The target is a bacterial cold shock domain-containing protein, or possibly one domain of it: MATSTIRTRGVVKWYDPRKGYGFITRQGAPQVFLHYSKLKSDFVPDIKAGDEVEFLCEQTGKGPVAHNVKLIHH

The starting binder is an antibody Fv: VH: QVQLVQSGAEVKKPGSSVKVSCKASGYIFTSARISWVRQAPGQGLEWIGGIFTNSGAANYNAKFQGRVTITVDKSTTTAYMELSSLRSEDTAVYFCARQTLGDDEGGGDVWGQGTTVTVSS VL: DIQMTQSPSSLSASVGDRVTITCKASQSVLDFLAWYQQKPGKAPKFLIYADGYRGSGVPDRFSGSGSGTDFTLTISSLQPEDFATYFCQQIFLLFSTFGQGTKLEIK

Predicted starting complex, target first:
């Protein structure tokens, strides 16, 4: 199992709403792949660059992938 | 226990419209995307479009962009697909599906039973 | 648009055979690919995602492999209930597409 049980925070670097994917940046860690299928449905397609998110991180052979992604509202 | 129940078979004339319903139960309706797929007799599966059930944002196969509208009614947990300007080649079985797409919390895909739409003169 | 091409379009096999069906994408879909089984008159049944997630009740004889553009569905020992049409679907883009299907018939 490569998916962490600890939720991590990051900022959406970019997200292409036509294609349904993008990336999340984290301080001091590699960027994380963001796919529409891993977003909690209640805030898609509102996600955009600069949004703060929390997620579960899966390490894959192609790099880290986000799961169960939620927007952090202020 | 997750279930998608579709409206009954339709027989339509060319040039008319059809609206197929897909009633969802057994899960939080706004937690998952609903997709629409059709299958003409003896043919493969063709993706029509999908909708994010919370925002109502829909995406369509370009083939259908001008003729299809996908909507939801959150109060009845029902998705709809309306296809206008019907032609004989639109004769098909139309399916709705809740596709969780590999999220561990959502389980696998669930499909409706299908709705046969026949377009004939 | 990402085109999904399955091979073969049809094949005949006997109970107990090992069967391999391939799916090729016109551009990378990473591992965002699904396999479905469909019997006549029925809705498609989800089998497996390329990332390893297996559908409920799907027997271990079904396995998926591949990433990027080339994917394989393998049935290790064909059973009578496995005679059906199989479809792949890329779920990488919001604009999803299916392969044309592979019809698996009894020999």
């Amino acid at each position: 199992m490569a998916t962490s049980t600890i939720r991590t925070r990051g900022v959406v670097k970019w997200y292409d709403p036509r294609k349904g994917y993008g990336f999340i940046t984290r301080q001091g860690a590699p960027q994380v792949f963001l796919h529409y299928s891993k977003l909690k449905s209640d805030f898609v397609p509102d996600i955009k660059a600069g949004d703060e998110v929390e997620f579960l991180c899966e390490q894959t052979g192609k790099g880290p992938v986000a799961h169960n992604v939620k927007l952090i509202h202020h | 226990q997750v279930q998608l129940v579709q409206s009954g078979a339709e027989v339509k004339k060319p040039g008319s419209s059809v609206k197929v319903s897909c009633k969802a139960s057994g899960y939080i309706f706004t937690s998952a995307r609903i997709s629409w797929v059709r299958q003409a007799p003896g043919q493969g599966l063709e993706w029509i479009g999908g909708i994010f059930t919370n925002s109502g944002a829909a995406n369509y196969n370009a083939k259908f962009q001008g003729r299809v509208t996908i909507t939801v009614d959150k109060s009845t947990t029902t998705a709809y697909m309306e296809l206008s300007s019907l032609r004989s080649e639109d004769t098909a079985v139309y399916f709705c599906a809740r596709q969780t797409l590999g999220d561990d919390e959502g389980g696998g895909d669930v499909w409706g039973q299908g709705t046969t739409v026949t377009v004939s003169s | 648009d990402i085109q999904m091409t399955q091979s073969p379009s049809s094949l005949s096999a006997s109970v107990g055979d090992r069967v391999t069906i391939t799916c090729k994408a016109s551009q990378s879909v990473l591992d965002f690919l699904a396999w479905y089984q469909q019997k006549p008159g029925k809705a498609p049944k989800f089998l497996i995602y390329a990332d390893g997630y297996r559908g409920s009740g799907v027997p271990d004889r079904f396995s998926g492999s591949g990433s990027g553009t080339d994917f394989t569905l393998t049935i290790s020992s064909l059973q009578p209930e496995d005679f059906a049409t199989y479809f792949c679907q890329q779920i990488f883009l919001l604009f999803s597409t299916f392969g044309q299907g592979t019809k698996l018939e009894i020999k």

The site centers on the target's Tyr21, Phe33 and His35, on strands, and a helical stretch carrying Tyr36, Ser37 and Lys38. The light chain covers the aromatic patch, while the heavy chain reaches from Tyr36 to Pro45. Antibody residues are marked heavy or light, unmarked residues belong to the target, and numbering runs sequentially along each chain. All structures and binding outcomes here are computational estimates, not measurements.

## Design 1: heavy 54, light 32

Heavy p.Asn54His replaces a CDR-H2 residue that hydrogen-bonds to the Asp42 backbone. Light p.Phe32Tyr adds a hydroxyl to a CDR-L1 ring lying against Phe33 and His35. The pair is predicted to be neutral, so the start remains the current lead. The tyrosine keeps both neighbors, and the histidine touches Asp42 without the hydrogen bond. Either both changes matter little or they offset each other.

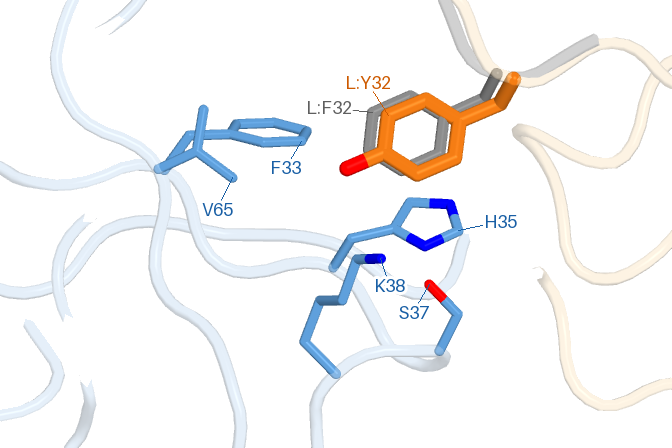
Light p.Phe32Tyr near Phe33 and His35, with the old side chain gray, the new one orange and target residues blue. In every panel, a dashed line is a polar contact in that particular model; the text counts only contacts that most of the models share.

## Design 2: light 32 and 93

Light p.Phe32Tyr returns with light p.Leu93Ser, which replaces a CDR-L3 leucine resting on Lys19 and Tyr21. This design ranks lower. The tyrosine holds its contacts, but the serine only grazes Tyr36, and heavy Leu101 loses its Tyr36 contact. A small polar side chain probably cannot cover the surface that leucine buries.

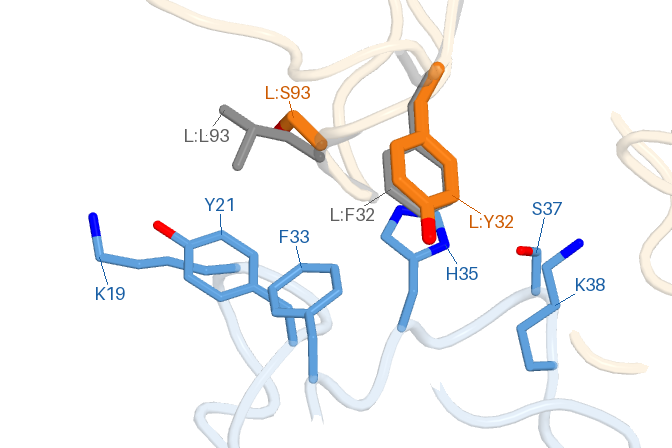
Light p.Phe32Tyr and p.Leu93Ser with target Lys19, Tyr21, Phe33 and His35.

## Design 3: heavy 52, light 92

Heavy p.Phe52Leu removes a CDR-H2 ring from Tyr36 and Val44, while light p.Phe92Trp enlarges a CDR-L3 ring touching Tyr21 and Phe33. Together they are predicted to be strongly deleterious. The complex cannot be modelled reliably, so there are no contacts to explain the drop or single out either change.

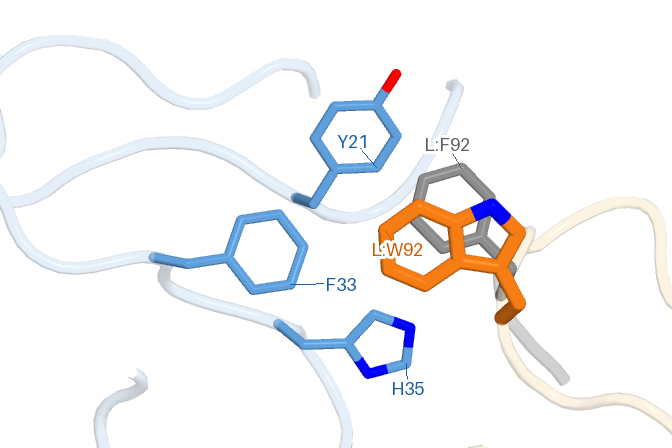
Light p.Phe92Trp beside target Tyr21, Phe33 and His35.

## Design 4: light 30 and 93

Two leucines become aromatic: light p.Leu30Phe at a CDR-L1 contact with Phe33, and light p.Leu93Tyr against Lys19 and Tyr21. The result ranks far lower than the current lead. No dependable binding arrangement emerges, so crowding by the larger rings is only a guess.

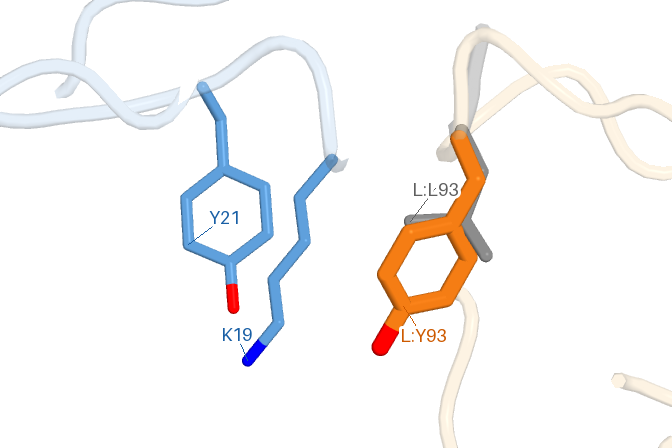
Light p.Leu93Tyr beside target Lys19 and Tyr21.

## Design 5: light 30 and 92

Light p.Leu30Phe now accompanies light p.Phe92Tyr. Both original residues touch Phe33, and light Phe92 also meets Tyr21. The antibody is predicted to bind more weakly. Light Phe30 settles against Lys62, while light Tyr92 keeps Tyr21 and its backbone hydrogen bond to His35. Neither now covers Phe33, a plausible source of the loss.

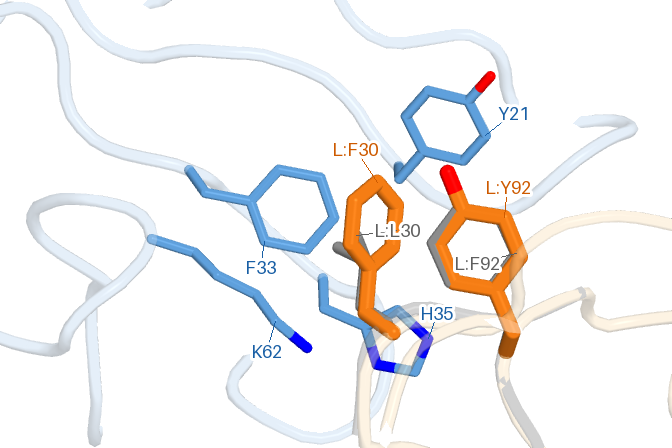
Light p.Phe92Tyr and p.Leu30Phe with target Tyr21, Phe33, His35 and Lys62.

## Design 6: heavy 108, light 32

Heavy p.Gly108Ala adds a methyl group at a CDR-H3 position with no stable target contact, alongside light p.Phe32Tyr over Phe33 and His35. This design ranks higher and becomes the current lead, carrying both changes forward.

Neither residue gains a partner, but CDR-H3 does. Heavy Gly102 forms backbone-to-backbone hydrogen bonds with Ser37 and Asn68, and the heavy Asp104 backbone bonds to Lys38, although heavy Leu101 leaves Tyr36. Alanine is less flexible than glycine and may steady a useful loop shape, but its effect is never tested alone.

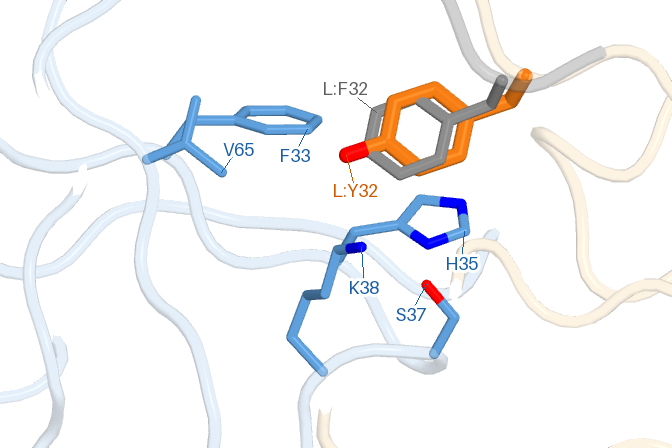
Light p.Phe32Tyr among target Phe33, His35, Ser37 and Lys38.

## Design 7: heavy 33, light 32

Heavy p.Arg33Phe changes a CDR-H1 residue that just brushes Tyr36, and light p.Tyr32Arg replaces the ring on Phe33 and His35. Predicted binding is much weaker. The new arginine keeps His35 but loses Phe33 and sits near the positive Lys38, while the phenylalanine finds no lasting partner. Heavy-chain bonds to His67 and Asn68 also disappear. Charge repulsion and lost aromatic packing probably both contribute.

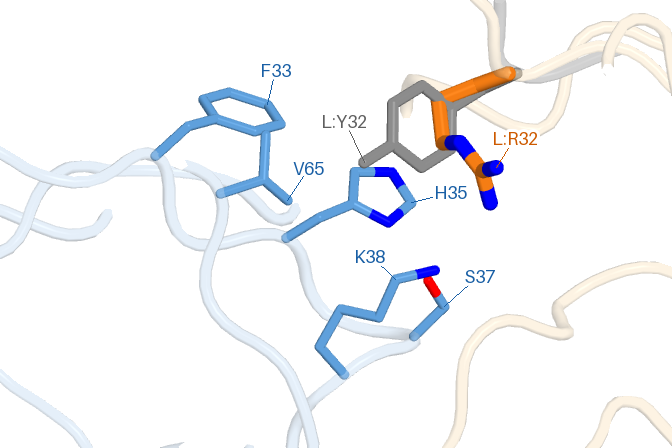
Light p.Tyr32Arg near target Phe33, His35 and Lys38.

## Design 8: heavy 99 and 105

In CDR-H3, heavy p.Gln99Glu alters a glancing contact with Tyr36, and heavy p.Glu105Val alters faint ones with His35, Ser37 and Lys38. The ranking is about level, and the current lead stays. Both replacements still only skim the target, which may explain the tolerance, even though heavy Asp103 loses its hydrogen bond to His67.

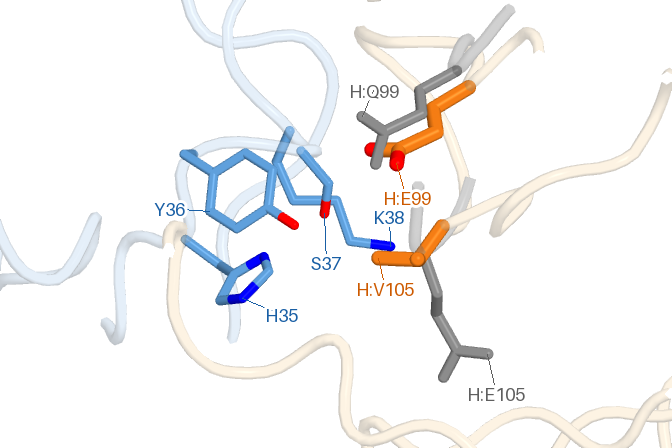
Heavy p.Glu105Val and p.Gln99Glu with target His35, Tyr36, Ser37 and Lys38.

## Design 9: heavy 104, light 92

Heavy p.Asp104Glu lengthens a residue whose backbone bonds to Ser37 and Lys38. Light p.Phe92Ile removes a ring that, in the current lead, lies against Tyr21 and His35. The combination is predicted to be deleterious. Backbone bonds survive at both positions, but the isoleucine packs only against Tyr21. A branched side chain may span this patch less well than a flat ring.

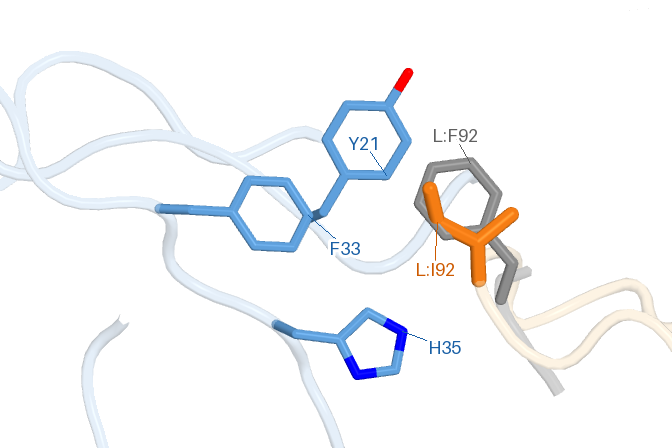
Light p.Phe92Ile beside target Tyr21, Phe33 and His35.

## Design 10: heavy 103, light 92

The same light p.Phe92Ile is paired with heavy p.Asp103Arg, reversing the charge of the CDR-H3 residue bonded to His67. This design ranks far lower. The arginine gives up His67 and bonds to Lys38 through its backbone, while the isoleucine retains only its backbone bond to His35. A new backbone bond from heavy Glu105 to Ser37 apparently cannot make up for losses on both chains.

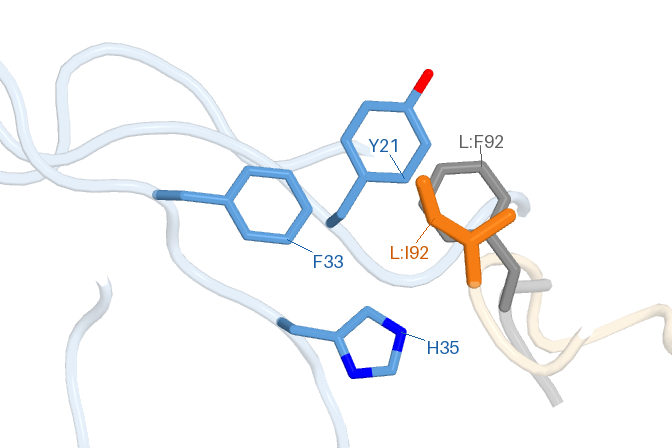
Light p.Phe92Ile with the target's Tyr21, Phe33 and His35.

## Design 11: heavy 31 and 101

Heavy p.Ser31His changes a CDR-H1 residue whose backbone bonds to Ser41, and heavy p.Leu101Trp enlarges a CDR-H3 contact with Ser37 and Ser41. Binding is predicted to weaken. The tryptophan adds Val44 and a hydrogen bond to the Leu39 backbone, but the histidine merely rests on Ser41, and CDR-H3 loses its bonds to His67 and Asn68. The bulky ring may gain its contacts at its neighbors' expense.

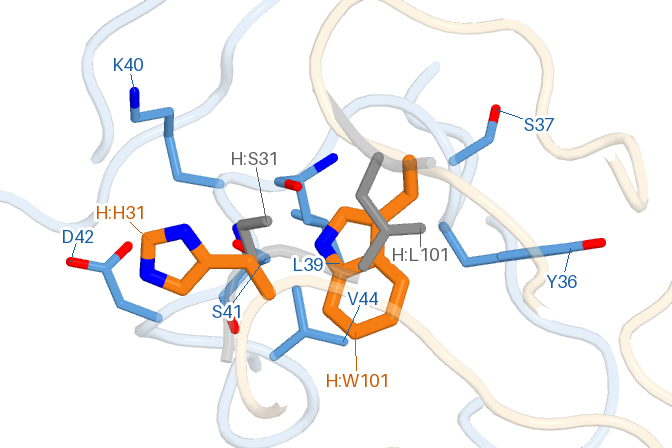
Heavy p.Leu101Trp and p.Ser31His with target Ser37, Leu39, Ser41 and Val44.

## Design 12: heavy 105, light 91

Heavy p.Glu105Asp shortens the acid that skims His35, Ser37 and Lys38. Light p.Ile91Thr puts a smaller, polar residue where the CDR-L3 backbone bonds to His35 and Tyr36. The pair is predicted to be beneficial, and both changes enter the current lead. The aspartate forms a salt bridge with Lys38, and the threonine preserves both backbone bonds. The shorter acid may position its charge better, though the threonine could also contribute.

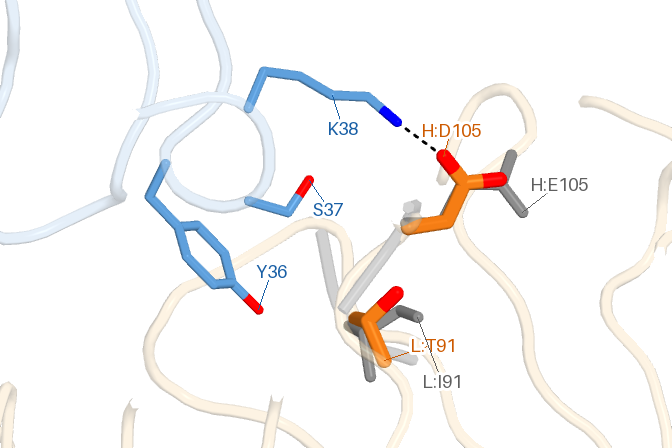
Light p.Ile91Thr and heavy p.Glu105Asp near target Tyr36, Ser37 and Lys38.

## Design 13: light 31 and 91

Light p.Asp31Asn neutralizes a CDR-L1 residue with no consistent target partner, while light p.Thr91Tyr adds bulk at the backbone link to His35 and Tyr36. The design ranks lower. That link holds, the asparagine stays unengaged, and heavy Gln99 gains a bond to Tyr36. However, heavy Ser31 loses Ser41, and heavy Asp103 loses Lys38 and His67. The tyrosine may shift how the heavy chain sits.

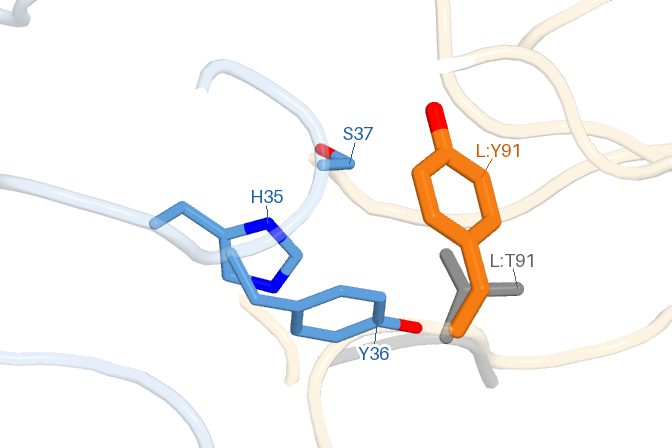
Light p.Thr91Tyr beside target His35, Tyr36 and Ser37.

## Design 14: heavy 100, light 32

Heavy p.Thr100Arg changes a CDR-H3 residue lacking any regular target contact, and light p.Tyr32Phe restores the original ring over Phe33 and His35. Predicted to bind more tightly, this design becomes the current lead.

The arginine only brushes Ser37. The phenylalanine adds packing against Lys38, and neighboring light Asp31 forms a salt bridge with Lys62. These gains seem to outweigh lost hydrogen bonds from heavy Ser31, heavy Asn54 and heavy Asp103, but neither change can take sole credit.

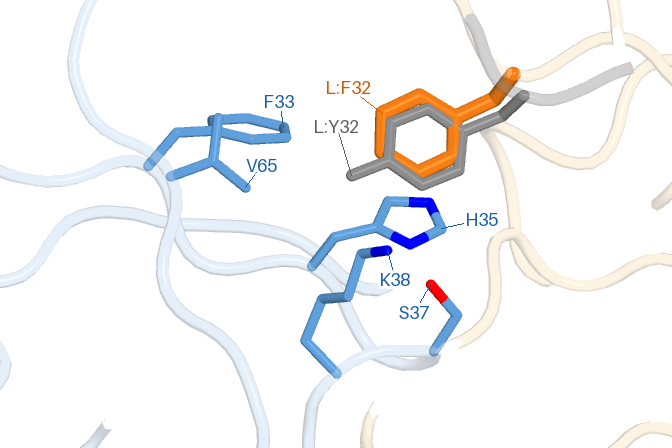
Light p.Tyr32Phe among target Phe33, His35 and Lys38.

## Design 15: heavy 105, light 30

Heavy p.Asp105Phe replaces the acid paired with Lys38, and light p.Leu30Phe again replaces the leucine on Phe33. The predicted effect is deleterious. The new rings make only slight contact with Lys38 and Lys62, respectively, and the salt bridges to both lysines vanish. Those losses, along with the leucine's Phe33 contact, probably cost more than light Phe92 regains by packing against His35.

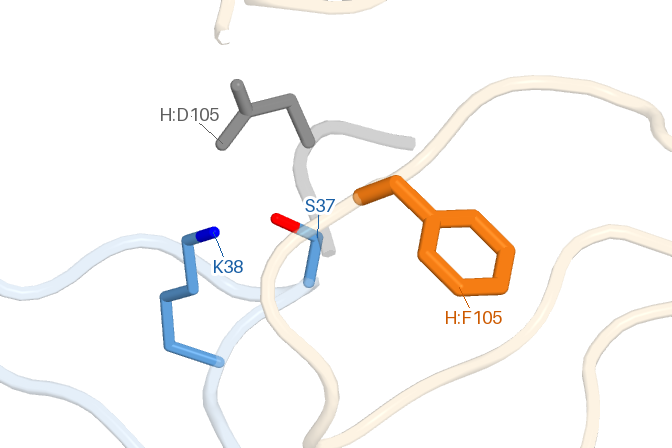
Heavy p.Asp105Phe beside target Ser37 and Lys38.

## Design 16: heavy 31 and 106

Heavy p.Ser31Tyr enlarges a residue now just grazing Ser41, and heavy p.Gly106Ala changes a CDR-H3 glycine lightly touching Tyr36 and Ser37. The result ranks far lower. The tyrosine gains nothing, and the alanine has no persistent contact. Elsewhere, heavy Asp103 loses His67, heavy Asp104 loses Ser37, and light Asp31 loses Lys62. The loop may need a backbone shape that glycine allows, though the tyrosine could share responsibility.

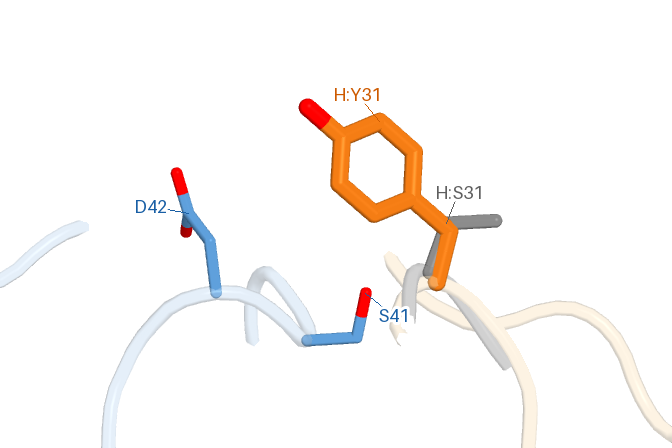
Heavy p.Ser31Tyr near target Ser41 and Asp42.

## What the predictions favor

Design 14 is the best overall, ranking far higher than the start with a confidently predicted interface. It carries heavy p.Thr100Arg, p.Glu105Asp and p.Gly108Ala, plus light p.Ile91Thr.

Its sequence is: VH: QVQLVQSGAEVKKPGSSVKVSCKASGYIFTSARISWVRQAPGQGLEWIGGIFTNSGAANYNAKFQGRVTITVDKSTTTAYMELSSLRSEDTAVYFCARQRLGDDDGGADVWGQGTTVTVSS VL: DIQMTQSPSSLSASVGDRVTITCKASQSVLDFLAWYQQKPGKAPKFLIYADGYRGSGVPDRFSGSGSGTDFTLTISSLQPEDFATYFCQQTFLLFSTFGQGTKLEIK

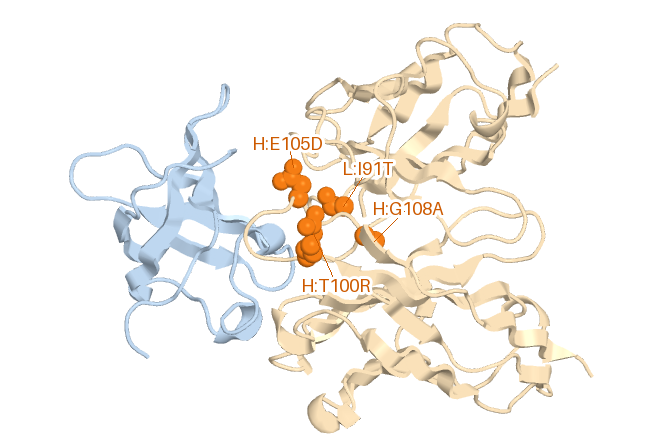
The whole final complex, with the target pale blue, the binder pale orange and side chains that differ from the start as orange spheres.

Because the changes come in pairs, preferences at single positions are inferences. On the aromatic patch, the predictions favor closely fitted hydrophobic side chains: light Leu30 and light Phe32 on Phe33, light Phe92 and light Leu93 on Tyr21, and light Leu94 and heavy Phe52 on Tyr36. CDR-L3 backbone bonds to Lys19, His35 and Tyr36 support this packing, with a compact residue at light 91.

Around the helical stretch, they favor a CDR-H3 with leucine at heavy 101, glycine at heavy 106 and alanine at heavy 108, presenting the backbones of heavy Gly102 and heavy Asp104 for hydrogen bonding. Short acids suit the nearby target side chains: heavy Asp103 meets His67, heavy Asp105 meets Lys38, and light Asp31 meets Lys62.

The predictions argue against larger rings at light 30, 91 and 93 or heavy 101, serine at light 93, replacing light Phe92, and positive charge at light 32 or heavy 103. They favor designs that keep the aromatic patch covered while adding backbone hydrogen bonds and salt bridges around it.